# Substitutions in a minibinder against 1,4-dihydroxy-6-naphthoate synthase

On 1,4-dihydroxy-6-naphthoate synthase from Paenibacillus, a patch of hydrophobic strand and helix residues lies among loops rich in acidic side chains. A 93-residue minibinder covers this surface, mainly with its first and third helices. All structures and binding outcomes here are computed, not measured.

Target sequence: MLLDEIDLFCKMFIDTDAGYEEVAQYVSESIDGKRGRWVISSPCCAIYLRGNDEFDESKRLEHPCGFLFSRYYLDIEPNEGIDSYFYIACISKLLVDLRDSGCRAVAACDFEQMLT

Starting binder: MSEKERKQQKRGERLANVHANPVVSYLSDVLSPDEGPEVRAKMKAEALAIIAAYREKNPGADPEDARVWRQLFHEADKGGRAEKKKIRAEKAQ

Folding the sequences together gives this model.
């Protein structure tokens, strides 16, 4: 039952002044991904980078809900058959790499407590 | 009290005020922008039920903790998407 209780889907909010292409490059470099037309595909996951229609310059730094108004978000899905711990390590690395690039990044998912 | 502290207090009060809850508003507006008031009301009801369940499981939850709001968003987002799919399947008959 533990596998049925852990949803590996992850939504990651990314706030930055960087443009879409720059963020897509940060993401693909972090996960060793290949950019397709709509998706960044890697050995661990498929990632969809989206502009956030709710982006709000005046609210994005507010606490505690400013993350909802971030410029972008990622929808992240595990590849079929991937080891769960390997996948979670990939997401943790992605968070760290985005933050090292100057982004404010947070994840909303079932396994948030296992991330860095 | 600073302006930042006043805004944080008001946001904390929003966890307790169902009509001003930013997670409920976000999911209602983002997931059902063109849906009628019935669908929006159902999605709001689902989000509020998720918040109530979260508070029951986490009685010490701090409304000033952004992690609380991320977890609430995550659960409400799953519930809202599932309900929207159900409603659209019913309409497709």
């Amino acid at each position: 039952m533990l596998l049925d209780e852990i949803d590996l889907f992850c939504k990651m909010f990314i706030d930055t002044d960087a443009g879409y292409e720059e963020v897509a490059q940060y993401v693909s470099e972090s996960i060793d991904g290949k950019r397709g037309r709509w998706v960044i595909s890697s050995p661990c996951c498929a990632i969809y980078l989206r502009g956030n229609d709710e982006f709000d310059e005046s609210k994005r730094l507010e606490h505690p809900c400013g993350f909802l108004f971030s410029r972008y978000y990622l929808d992240i899905e595990p590849n079929e058959g991937i080891d769960s711990y390997f996948y979670i390590a990939c997401i943790s690395k992605l968070l760290v790499d985005l933050r090292d690039s100057g982004c404010r990044a947070v994840a909303a998912c079932d396994f948030e407590q296992m991330l860095t | 009290m600073s302006e930042k502290e006043r805004k944080q207090q008001k946001r904390g009060e929003r966890l307790a005020n169902v009509h001003a809850n930013p997670v409920v508003s976000y999911l209602s507006d983002v997931l059902s922008p063109d849906e009628g008031p019935e669908v929006r009301a159902k999605m709001k009801a689902e989000a509020l039920a998720i918040i109530a369940a979260y508070r029951e499981k986490n009685p010490g939850a701090d409304p000033e903790d952004a992690r609380v709001w991320r977890q609430l968003f995550h659960e409400a987002d799953k519930g809202g998407r599932a309900e929207k799919k159900k409603i659209r399947a019913e309409k497709a008959q």

Each candidate is made from and compared with the reference, the best design so far.

## R70F/E75K

The R70F/E75K variant is predicted to bind more weakly than the starting design. In helix 3, R70 lies against target F67 and V106 and forms a salt bridge with target E112. Phenylalanine keeps the packing but cannot pair with the acid, which binder R67 now engages. E75K removes a like charge near target D110 without adding a lasting contact. Losing R70's charge may be the cost, although binder Y26 also loses its packing.

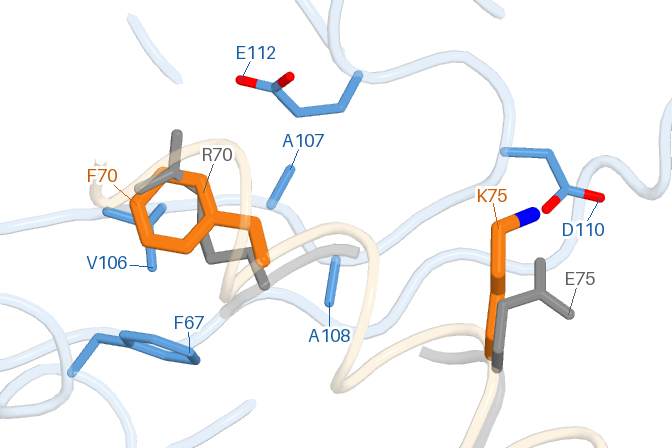
R70F/E75K near target F67, V106, D110 and E112, with old side chains gray, new ones orange and target residues blue. Dashes in these pictures mark polar contacts in a single prediction; the text follows the consensus of the predictions, so the two can differ.

## Q8V/R81G

Q8V/R81G produces weaker predicted binding. Position 8 in helix 1 makes no persistent contact before or after, and R81 in helix 3 only grazes target F9. The contacts explain little, though glycine may destabilize the helix.

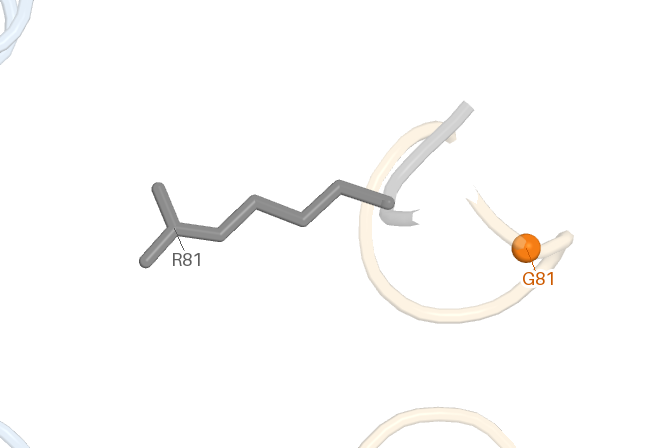
R81G, with the old binder overlaid on the new pose and no target residue near enough to draw.

## R70H/K78Y

Following R70H/K78Y, the modelled complex is far less stable. The original helix 3 residues form salt bridges with target E112 and D110, respectively. The candidate cannot be placed reliably, but removing two positive charges from this acidic edge is a plausible cause.

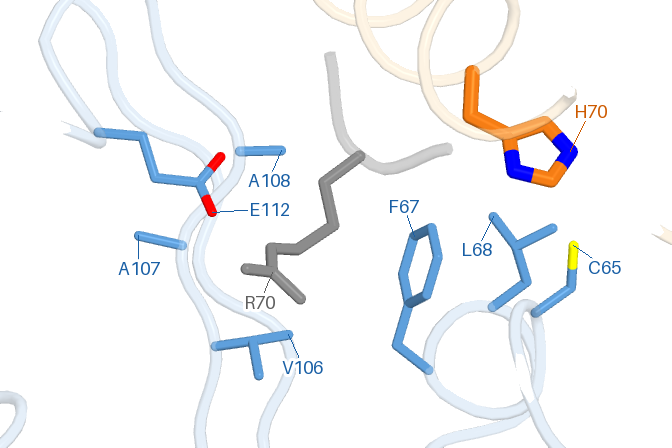
R70H overlaid on the earlier pose, near target F67, V106 and E112.

## R11K/W69M

R11K/W69M appears to have little effect on predicted binding. Neither residue at position 11 in helix 1 engages the target consistently. In helix 3, methionine keeps tryptophan's contacts with target P64 and C65 but loses F67, suggesting that a smaller hydrophobic group can serve here. The reference stays unchanged.

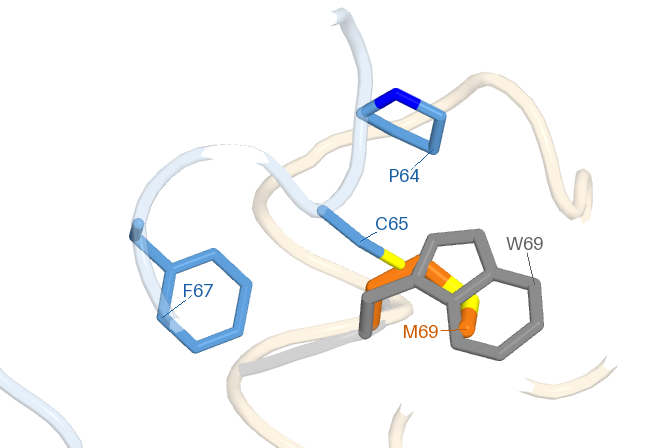
W69M beside target P64, C65 and F67.

## Q8R/D77Y

With Q8R/D77Y, the modelled association seems to hold. Position 8 still has no regular partner. In helix 3, D77 only brushes target K11, whereas tyrosine rests against both K11 and F9. The added packing brings no evident advantage, and neither substitution is kept.

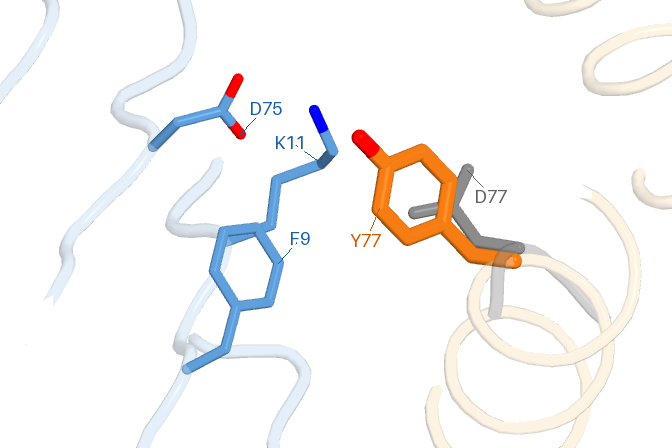
D77Y near target F9, K11 and D75.

## K7F/R70Y

K7F/R70Y appears detrimental to predicted binding. Position 7 in helix 1 stays out of the interface. Tyrosine at 70 retains target F67 and V106 but loses the E112 salt bridge. Binder R67 again pairs with that glutamate, apparently without compensating.

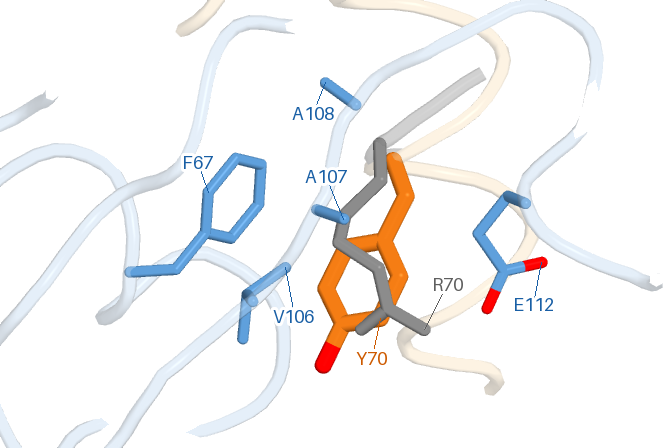
R70Y beside target F67, V106 and E112.

## H74N/D77E

The H74N/D77E variant is predicted to be a stronger binder than the reference. In helix 3, asparagine keeps histidine's packing against target A108 and C109 and a hydrogen bond to D110, while giving up the bond to that residue's backbone. Glutamate at 77, one methylene longer than aspartate, forms a salt bridge with target K11 despite approaching target D75. That reach may explain the gain, but neither substitution is tested alone. Both enter the new reference.

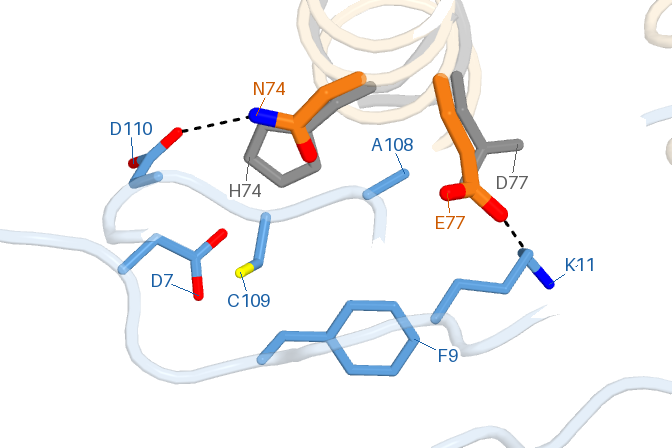
H74N/D77E near target K11, A108, C109 and D110.

## Y26L/E64D

Y26L/E64D leaves computed binding essentially unaltered. Leucine in helix 1 keeps tyrosine's contacts with target E54 and L68 but loses F13. Binder loop position 64 retains its backbone hydrogen bond to target H63. The shorter side chains seem tolerated but are not carried forward.

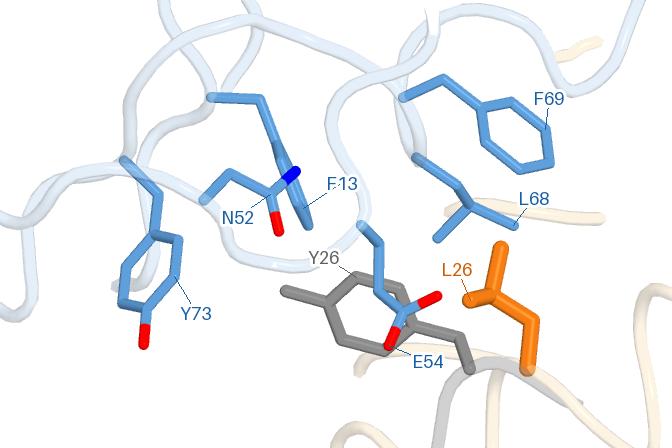
Y26L near target F13, E54 and L68.

## V30K/P63Y

Following V30K/P63Y, the complex is predicted to be about equally stable. Both positions lie in binder loops. Lysine trades valine's packing against target E54 for a salt bridge with D53, while position 63 still only skims target P64. An exposed ion pair may gain little over contact with water. The reference stands.

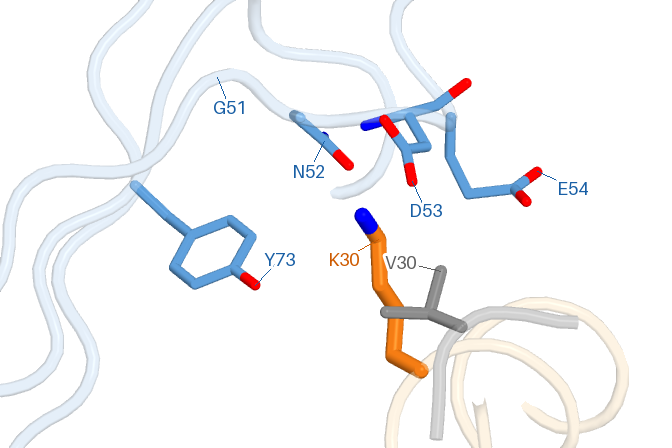
V30K beside target D53 and E54.

## W69Y/R70Q

W69Y/R70Q appears to impair predicted binding. Tyrosine preserves tryptophan's contacts with target P64, C65 and F67. Glutamine still meets target F67 and V106 but loses E112, which again suggests that packing cannot replace the charge at 70.

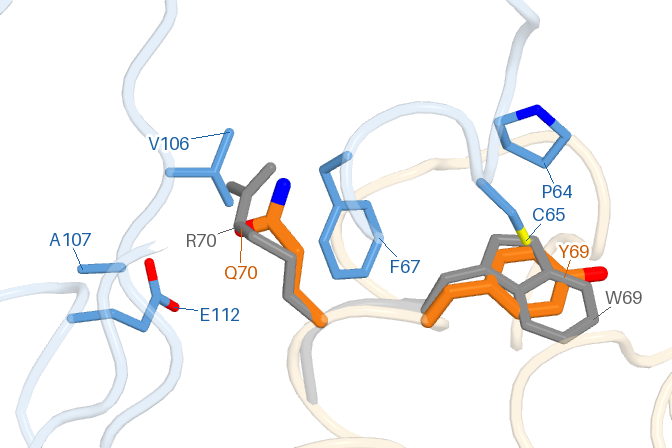
W69Y/R70Q near target P64, C65, F67 and E112.

## V30F/E64V

With V30F/E64V, the computed association seems to deteriorate. Phenylalanine gives up valine's contact with target E54 and scarcely reaches K11 and Y73. The backbone bond from 64 to target H63 survives, while binder P22 shifts from target C65 to F69. Poorer packing at 30 may contribute, but the cause is not isolated.

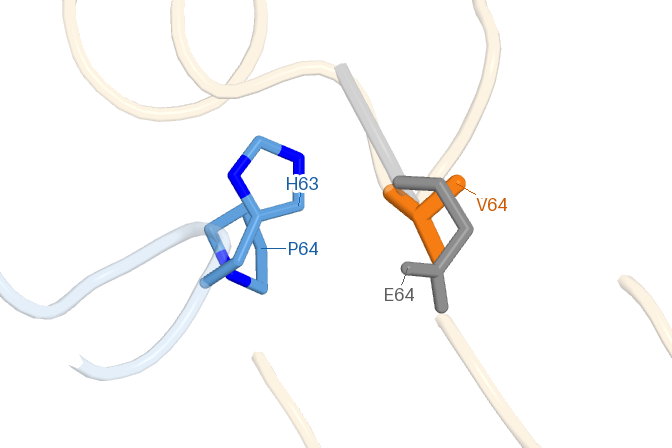
E64V beside target H63 and P64.

## P22M/R70Y

P22M/R70Y appears highly detrimental to modelled binding. In the reference, P22 in helix 1 sits against target C65 and L68. The candidate has no dependable pose, so methionine's role is unclear, but tyrosine cannot supply R70's salt bridge to target E112.

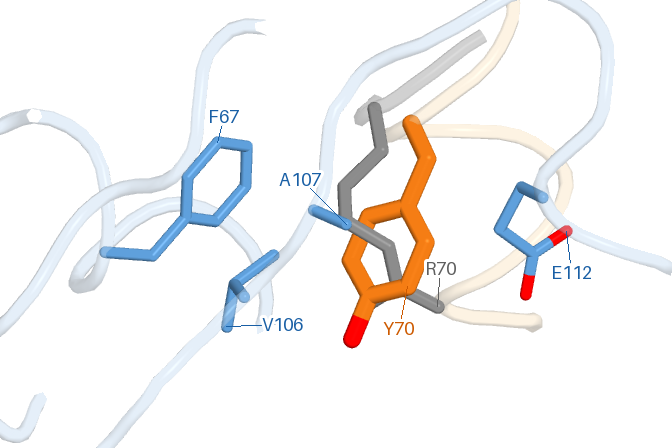
R70Y near target F67, V106, A107 and E112.

## F73R/N74D

The F73R/N74D variant is expected to bind far more weakly than the reference. F73 in helix 3 normally nestles among target K11, F13, L68 and A108. Arginine would bring charge into this largely nonpolar site, and aspartate at 74 would face the acidic target D110. Both explanations are tentative because no convincing complex emerges.

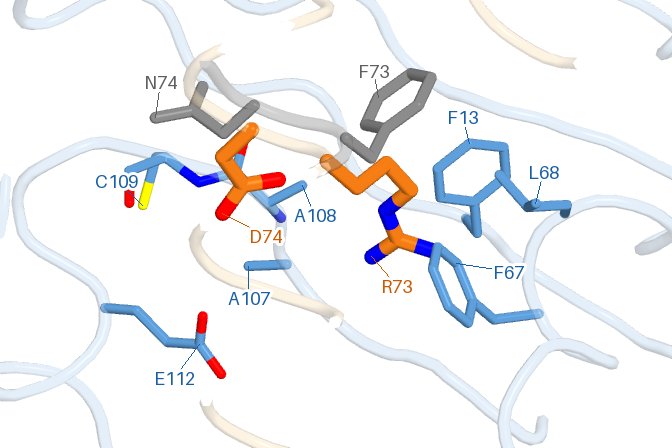
F73R/N74D overlaid on the earlier pose, near target F13, L68, A108 and C109.

## R14E/P22F

R14E/P22F produces much tighter predicted binding. In helix 1, R14 has no lasting partner, whereas glutamate forms a salt bridge with target K59 and touches F69, despite the nearby target E62. Phenylalanine at 22 exchanges proline's contacts with target C65 and L68 for a broad site formed by K11, F13, N52, E54 and Y73.

Binder V18 gains contact with target F69, while binder Y26 and V30 leave target E54. This suggests that helix 1 settles differently, perhaps helped by removal of the proline, which interrupts helical hydrogen bonding. The two contributions cannot be separated, and both substitutions join the reference.

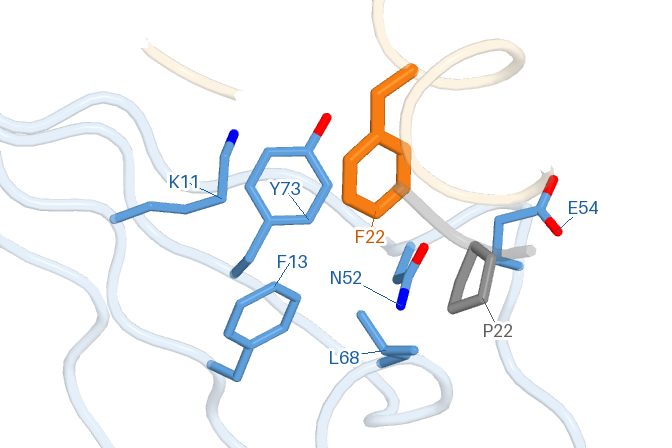
P22F near target K11, F13, N52, E54 and Y73, with the old binder overlaid on the new pose.

## R70S/N74S

Following R70S/N74S, the modelled complex is less stable. Serine at 70 offers target E112 a hydrogen bond in place of a salt bridge, and serine at 74 loses the bond to target D110. Binder E77 also loses its bridge to target K11. These short side chains seem unable to sustain helix 3's polar network.

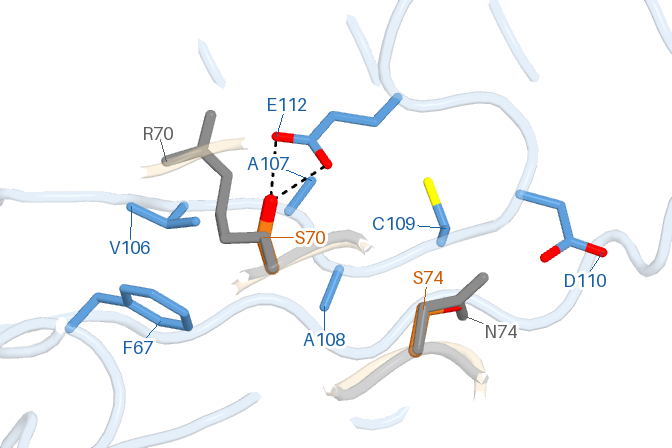
R70S/N74S near target F67, A108, D110 and E112.

## V18Y/N74S

V18Y/N74S appears to impair predicted binding severely. V18 in helix 1 fits against target E54, L68 and F69, whereas tyrosine, perhaps too bulky, makes only glancing contact with K59. Serine at 74 keeps target A108 but loses C109 and the D110 hydrogen bond, so both helices give up contacts.

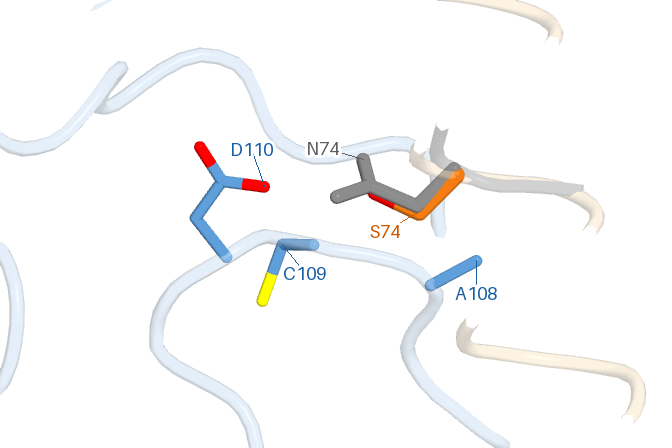
N74S beside target A108, C109 and D110.

## F22Q/E64I

With F22Q/E64I, the modelled association seems to deteriorate sharply. Glutamine leaves phenylalanine's broad site and only brushes target C65 and L68, while binder V18 loses target F69. Isoleucine preserves the backbone bond to target H63, so lost aromatic packing is the likelier cause, though position 64 may contribute.

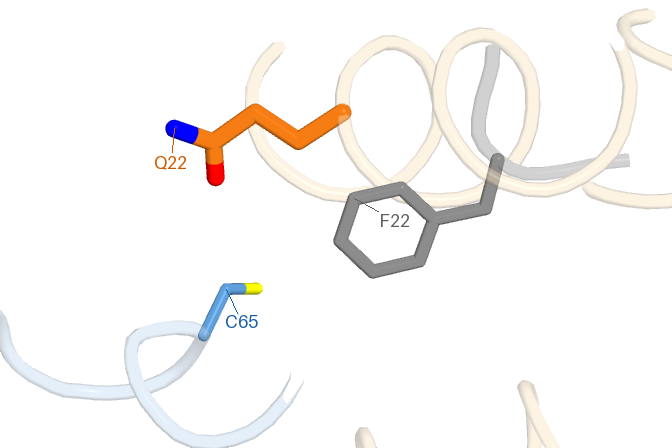
F22Q near target C65, with the old binder overlaid on the new pose.

## F73I/K78M

F73I/K78M appears strongly detrimental to computed binding. Isoleucine retains target F13, F67 and L68 but loses K11. Methionine lies against target D7 and D110 without lysine's salt bridge to the latter. A smaller packing surface and a missing charge may both matter.

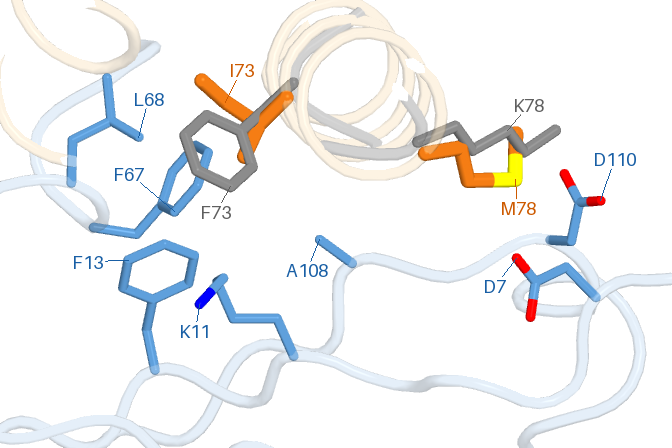
F73I/K78M near target D7, K11, F13, F67, L68 and D110.

## The final design: R14E/P22F/H74N/D77E

The best design carries R14E/P22F/H74N/D77E. It is predicted to bind far better than the start, with a confidently modelled interface.

Final binder: MSEKERKQQKRGEELANVHANFVVSYLSDVLSPDEGPEVRAKMKAEALAIIAAYREKNPGADPEDARVWRQLFNEAEKGGRAEKKKIRAEKAQ

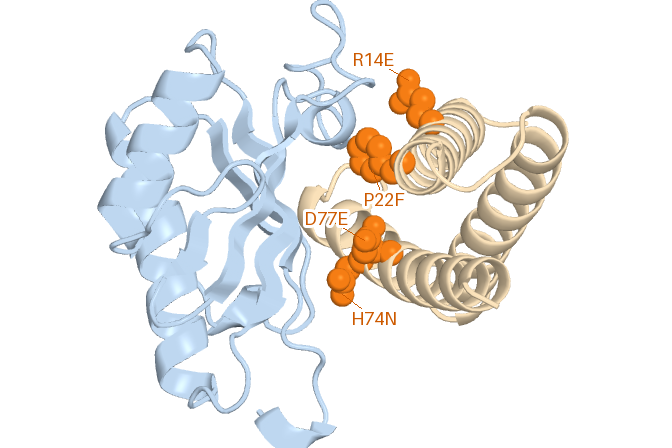
The final complex, with the target pale blue, the binder pale orange and the R14E/P22F/H74N/D77E side chains as orange spheres.

## What this target wants from a binder

The predictions favor a hydrophobic center built from binder F22 and F73, both against target F13 and K11. A compact V18 and a hydrophobic residue at 69, either tryptophan or methionine, extend the packing.

Around this center they favor matched polar groups: binder R70 with target E112, N74 and K78 with target D110, E77 with target K11, and E14 with target K59. Because the substitutions come in pairs, these individual roles remain inferences.

The predictions argue most consistently against replacing R70, since every candidate that does so fares worse. They also disfavor designs that remove the aromatic ring at 22 or 73, neutralize K78, or place tyrosine at 18, serine or aspartate at 74, or glycine at 81.